Researcher: The target is a DUF6848 domain-containing protein from Eubacteriales, possibly just one domain of it: MEQNKKAATKLEELREAYKSTGKKVYEVTITIEEDDESKKELGFIFRKPNTASYDRYMKMASASSTKAIRTFIQDNIVPEQEEELRDVVEEYPASAISIGEKLLYMLGLSKATSVKKL

The starting binder is a nanobody, numbered sequentially along its chain rather than by an antibody scheme: QVQLVESGGGLVQAGGSLTLSCVASGRTLRRYTIGWFRQAPGKEREFVAAIQVSLGVTNYADSVKGRFTISRDDAKNTVYLQMNSLKPEETAVYYCAARDLPLPRSSAEDYDYWGQGTQVTVSS

Predicted structure:
Amino acid sequence: MEQNKKAATKLEELREAYKSTGKKVYEVTITIEEDDESKKELGFIFRKPNTASYDRYMKMASASSTKAIRTFIQDNIVPEQEEELRDVVEEYPASAISIGEKLLYMLGLSKATSVKKL
Amino acid sequence: QVQLVESGGGLVQAGGSLTLSCVASGRTLRRYTIGWFRQAPGKEREFVAAIQVSLGVTNYADSVKGRFTISRDDAKNTVYLQMNSLKPEETAVYYCAARDLPLPRSSAEDYDYWGQGTQVTVSS
């Protein structure tokens, strides 16, 4: 039983590793239409963004929302998935928007009605 | 592809201390789990310690807990094994190994990349 699990996916091991530390992470799952009839589901784990990452995103978003979101997700991806995320975004540019919007929603940065009228 | 080079082996008296280094090239160690294994003549390769480099999560063989410490230096792309209170039976070739998966496993077959080894000899 346990021997068969030594081939556990990188994502399953990442979940366990980060859970054991108690660090706050956010998992985003997307579906990629690879070719004609094939799909794959990909999961990415993100760290909680620091103030500098938020500031960079906000400053860049006024000029290019696409570049801002690509930078934001690359800033906050866990180190174990940095290359995988880069490769996926290079091959499927629209994936950056899908990933980034889901991440921003989980962080409470959607353009939700929670904005207080001043 | 990551390449690993061990150093810091040598001759030490029982009760002494030694620090081994595992320097990586080709890739940063931050994505890897690094393990130390040792093999005495006529014996099977034995797990010593492992560290998941980015998080610092560690695993130690029971026989070395409290005496050995695994650590990393991201700036030097290096993992260290500090060995204190060494015993003659810890004479072995010590190997550094890397796993492109995050859990600090204790089985040698879970590791994909291996260094050449460094000899540690503990005299009585």

How does it sit?

Modeller: Every structure and binding effect here is predicted by computation, not measured. The binder's CDR3 lies along a target helix: R99 and R105 form salt bridges with target E13, D100 pairs with K10, and L101, P102 and L103 rest on the helix surface. In CDR2, L55 lies against target A17, Y18, T21 and K23, while Q52 and S54 hydrogen-bond to E80 in a target loop. In CDR1, R27 and R31 pair with target E83. Each step alters the parent sequence, meaning the best design so far.

Researcher: What does P102→H in the binder's CDR3 do?

Modeller: It is predicted to weaken binding severely. Proline fits against target E13 and L14, whereas histidine leaves no reliable bound arrangement. The compact proline ring probably both fills this spot and shapes the loop, which a larger, polar side chain would struggle to do.

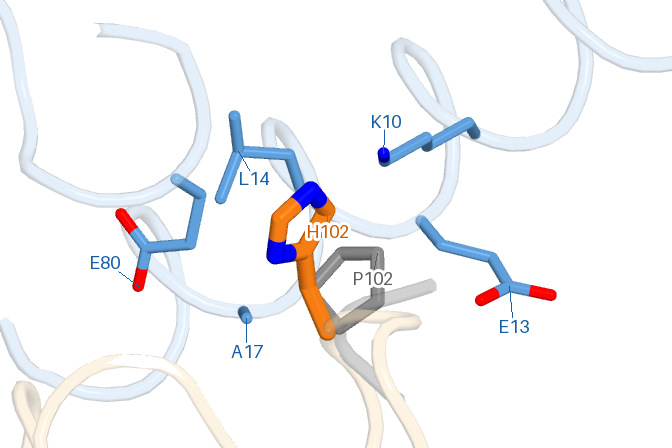
P102→H near target K10, E13, L14, A17 and E80, with the old side chain gray, the new one orange and target residues blue. The close-ups each come from a single predicted structure, whose polar contacts are dashed; the text counts only contacts that most of the models share.

Researcher: And R27→N, in CDR1?

Modeller: Predicted binding hardly moves. Arginine's salt bridge with target E83 goes, and the short, neutral asparagine makes no lasting contact. That bridge seems dispensable, perhaps because binder R31 also pairs with E83. The parent sequence keeps R27.

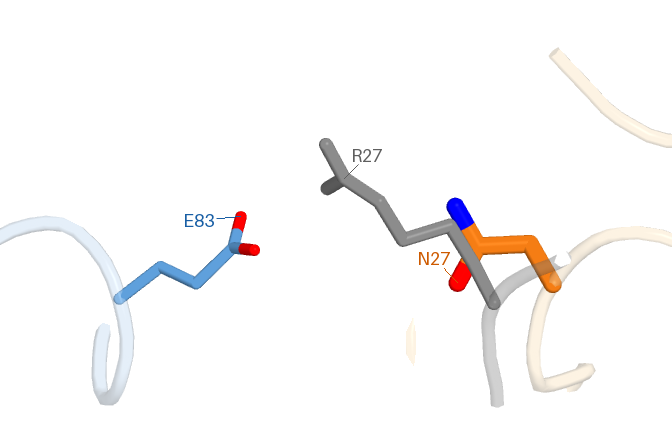
R27→N beside target E83.

Researcher: What about L101→V in CDR3?

Modeller: That is computed to be highly unfavorable. Leucine lies against target K10 and E13, but with valine the binder has no convincing placement. Valine is shorter and branches right beside the backbone, so it may fail to reach the helix or may strain the loop.

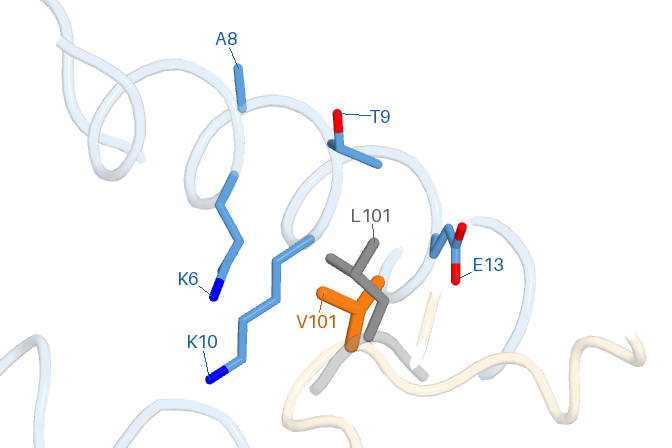
L101→V with target K6, A8, T9, K10 and E13.

Researcher: How does S54→F in CDR2 fare?

Modeller: It is computed to be neutral, so serine stays. Serine touches target P79 and hydrogen-bonds to E80; phenylalanine presses against both but cannot make that bond. Elsewhere, binder R30 leaves P79 and D100 loses its salt bridge with target K10. The extra packing may simply offset those losses.

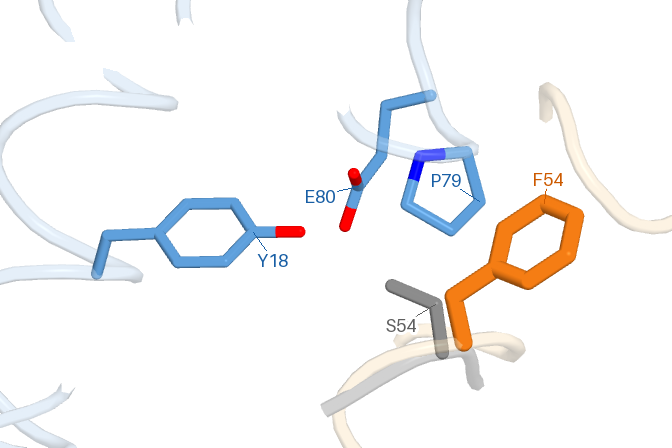
S54→F with target Y18, P79 and E80.

Researcher: Back in CDR1, what does R27→K do?

Modeller: No real change in binding is predicted. Lysine keeps the positive charge but only grazes target E83, where arginine forms a salt bridge, and binder L55 slips off target K23. Again the bridge looks optional, and the parent sequence stands.

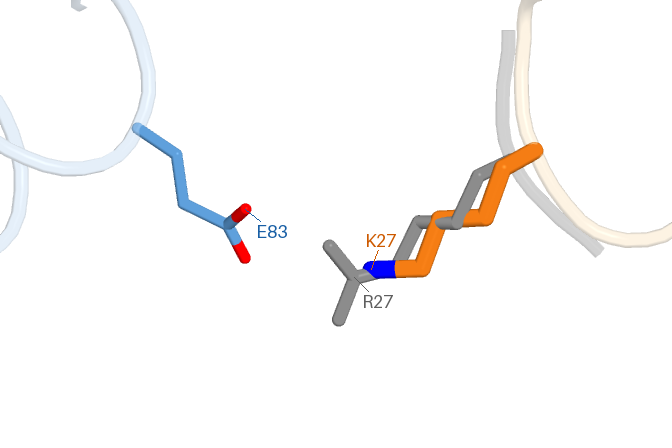
R27→K beside target E83.

Researcher: And E109→N, late in CDR3?

Modeller: The computed effect is negligible. Neither glutamate nor asparagine holds a contact with the target, so removing this charge presumably alters little at the interface. It is not carried forward.

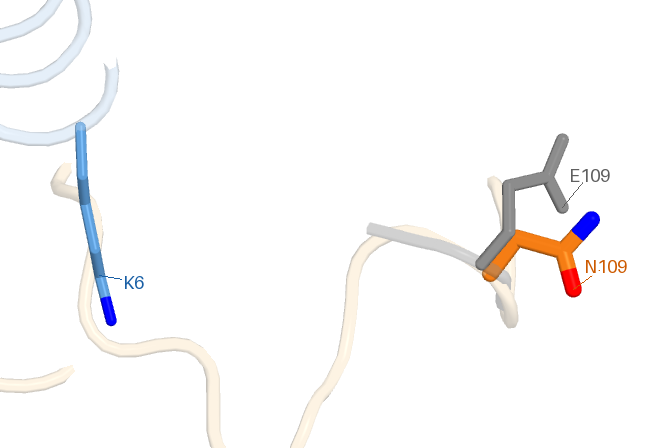
E109→N with target K6.

Researcher: What happens with L55→Y in CDR2?

Modeller: Tyrosine is predicted to weaken binding. Leucine nestles among target A17, Y18, T21 and K23, and after the substitution the complex cannot be placed with confidence. A long, rigid ring with a hydroxyl tip may be too much for a patch that suits leucine.

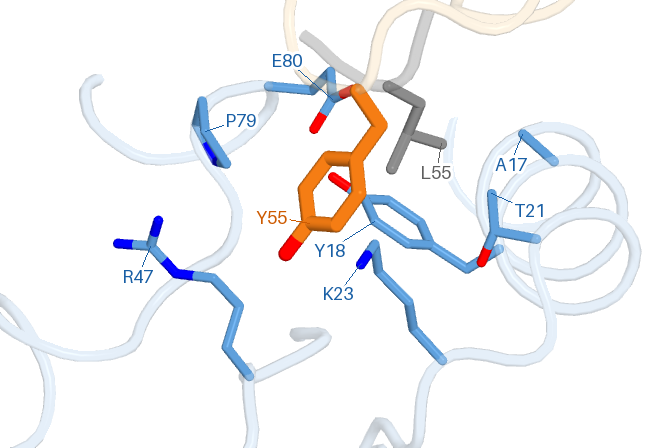
L55→Y with target A17, Y18, T21, K23, R47, P79 and E80.

Researcher: What about T28→N in CDR1?

Modeller: It leaves predicted binding about where it is. One small polar residue replaces another, and neither engages the target persistently. Threonine remains.

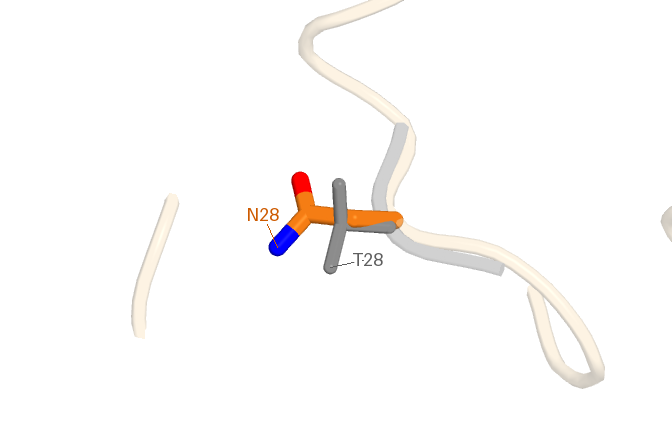
T28→N, with no target residue close enough to be drawn.

Researcher: And V57→I in CDR2?

Modeller: This substitution is predicted to strengthen binding. Valine only brushes target S20 and T21, while isoleucine settles against A17 and T21. One additional carbon probably closes a gap to the helix, extending the nonpolar contact that binder L55 makes there. I57 joins the parent sequence.

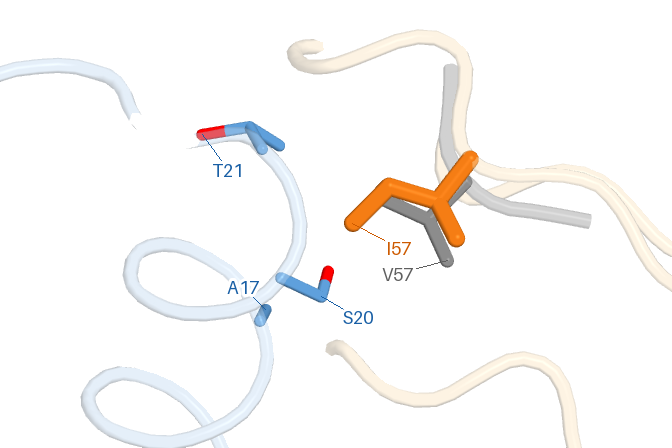
V57→I with target A17, S20 and T21.

Researcher: How does L103→K in CDR3 turn out?

Modeller: Binding is predicted to weaken sharply. Leucine covers target E13, E16 and A17, and its backbone hydrogen-bonds to E13; the lysine variant has no dependable binding geometry. Nearby glutamates might seem to invite a positive charge, but the position more likely needs nonpolar bulk against A17 and the glutamates' carbon stems.

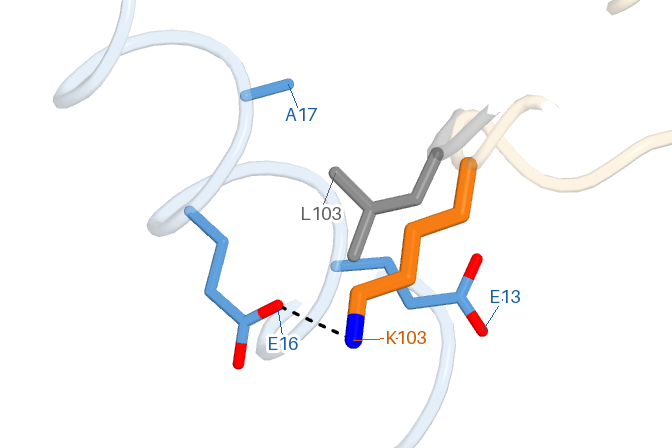
L103→K with target E13, E16 and A17.

Researcher: What does A108→P in CDR3 do?

Modeller: It is computed to make little difference. Neither residue keeps in touch with the target, and any stiffening of the loop by proline brings no evident benefit. The parent sequence retains alanine.

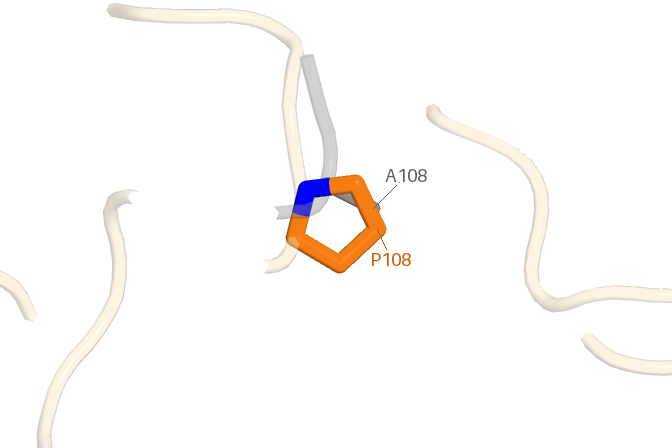
A108→P, with no target residue near enough to be shown.

Researcher: What about R27→K now that the parent sequence carries I57?

Modeller: Once more, predicted binding is essentially unchanged. This time lysine does preserve arginine's salt bridge with target E83. The outcome is similar with or without the bridge, suggesting that it contributes little. R27 stays.

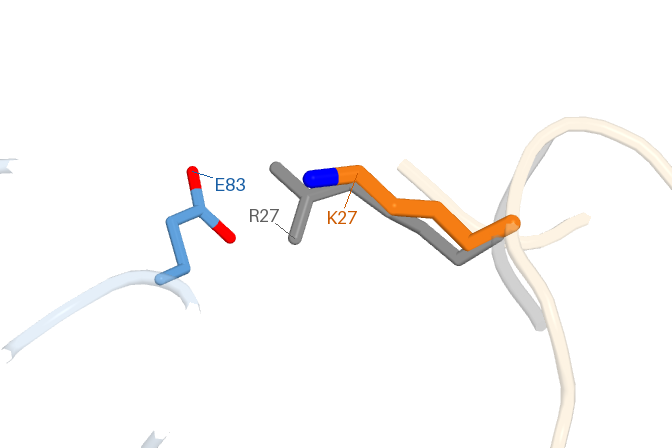
R27→K in the I57 background, beside target E83.

Researcher: And R105→Y in CDR3?

Modeller: That is computed to be unfavorable. Arginine forms a salt bridge with target E13, which the uncharged tyrosine scarcely reaches. Unlike the pairing at binder position 27, this one appears to matter, even though binder R99 engages the same glutamate in the starting design.

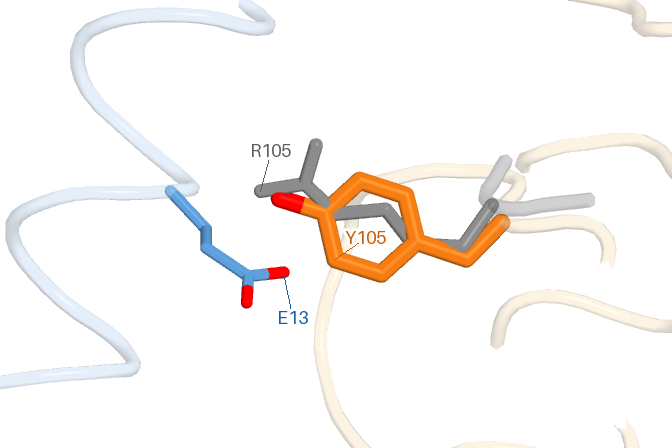
R105→Y beside target E13.

Researcher: Returning to CDR3 position 101, what does L101→E do?

Modeller: The computed result is level with the parent sequence, which keeps leucine. Leucine here rests on target T9, K10 and E13. Glutamate retains all that and adds a salt bridge with K6, while binder D100 gains packing against K10, and P102 against K10 and A17. The additions bring no net gain, possibly because a negative charge next to E13 has a cost.

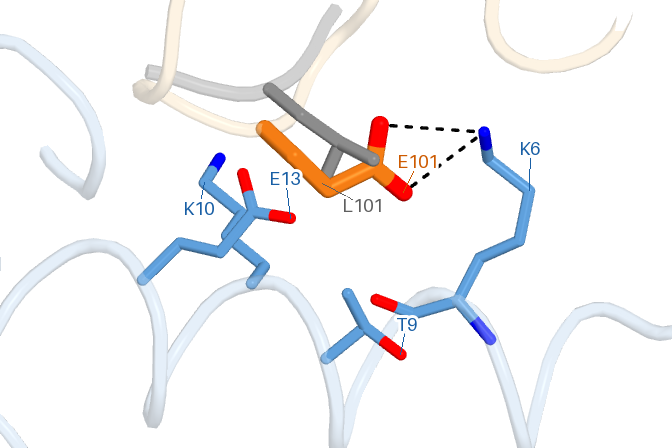
L101→E with target K6, T9, K10 and E13.

Researcher: And L101→I?

Modeller: Isoleucine is predicted to weaken binding. It keeps leucine's contact with target K10 but loses T9 and E13, and new packing of binder R31 against E83 does not make up for it. Isoleucine is as large as leucine but branches beside the backbone like valine, which points to shape as the problem.

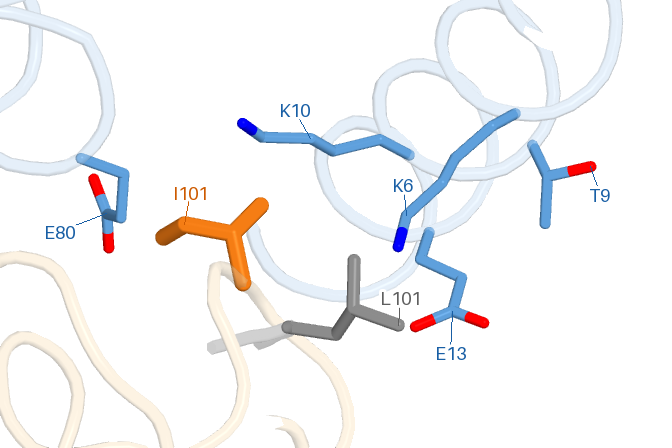
L101→I with target K6, T9, K10, E13 and E80.

Researcher: What about L101→K?

Modeller: Lysine is computed to be favorable and enters the parent sequence. It preserves leucine's packing on target T9, K10 and E13 and adds a hydrogen bond to the backbone of A8. Binder D100 gains packing on K10 and P102 on A17, though I57 leaves T21. Leucine, glutamate and lysine all lack the early branch, which seems to let them lie along the target. Lysine's longer reach and extra hydrogen bond may explain its advantage.

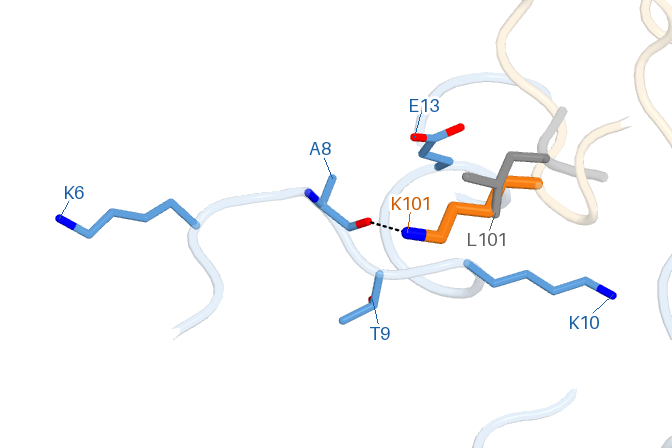
L101→K with target K6, A8, T9, K10 and E13.

Researcher: How does R30→H in CDR1 fare?

Modeller: A large weakening of binding is predicted. In the parent sequence, arginine lies against target P79 and forms a salt bridge with E82; with histidine, no trustworthy complex emerges. Being shorter and mostly uncharged, histidine probably cannot supply the reach and charge this spot needs.

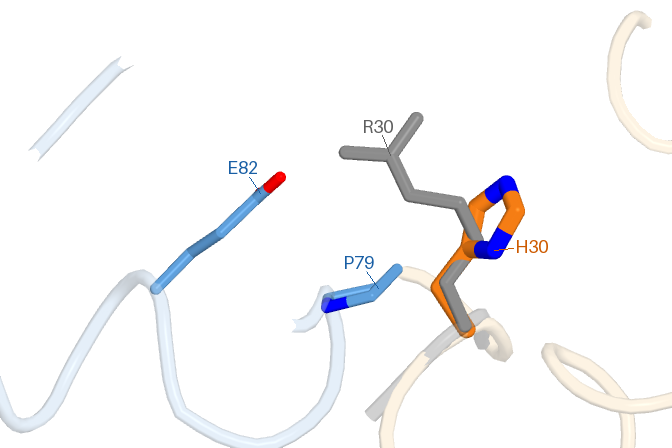
R30→H with target P79 and E82.

Researcher: And Q52→L in CDR2?

Modeller: Leucine is predicted to strengthen binding, and it is kept. Glutamine hydrogen-bonds to target E80, whereas leucine only skims A17 and E80, and binder D100 loses its packing on K10. The contacts do not explain the gain.

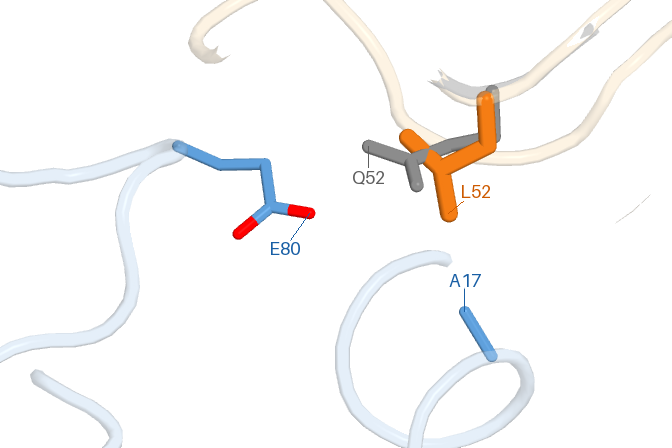
Q52→L with target A17 and E80.

Researcher: Which design comes out best overall?

Modeller: The one carrying Q52→L/V57→I/L101→K. It is predicted to bind far more strongly than the starting design, with a confidently modelled interface. Its sequence is: QVQLVESGGGLVQAGGSLTLSCVASGRTLRRYTIGWFRQAPGKEREFVAAILVSLGITNYADSVKGRFTISRDDAKNTVYLQMNSLKPEETAVYYCAARDKPLPRSSAEDYDYWGQGTQVTVSS

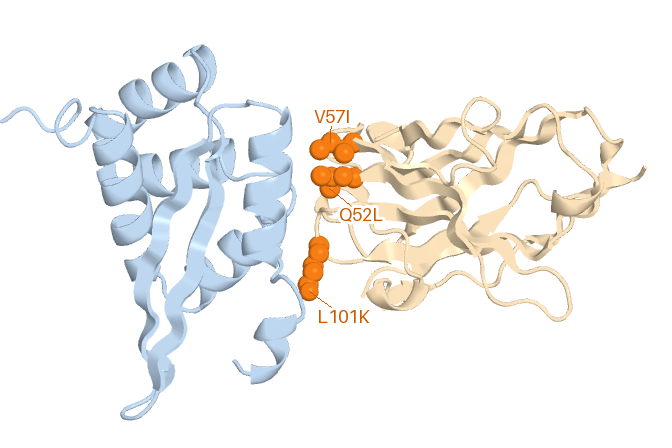
The whole final complex, with the target pale blue, the binder pale orange and the side chains that differ from the start as orange spheres.

Researcher: So what does this target want from a binder?

Modeller: The predictions favor close packing along the target helix from K10 to T21, supported by particular salt bridges. In the binder's CDR3, that means proline at 102, leucine at 103 and arginine at 105 facing target E13. Position 101 prefers a side chain with no branch beside the backbone, with lysine the best of those tried. R99 and D100 keep their salt bridges to target E13 and K10, though neither is tested by substitution.

In CDR2, the predictions favor aliphatic residues near target A17: leucine at 55, isoleucine at 57 and, for unclear reasons, leucine at 52. In CDR1, they favor arginine at 30, paired with target E82. Binder positions 27, 28, 54, 108 and 109 tolerate the substitutions tried but gain nothing from them.

They argue against valine or isoleucine at 101, histidine at 30 or 102, tyrosine at 55 or 105, and lysine at 103. Although the target surface is rich in glutamate, the predicted value of a positive charge depends on exactly where it sits.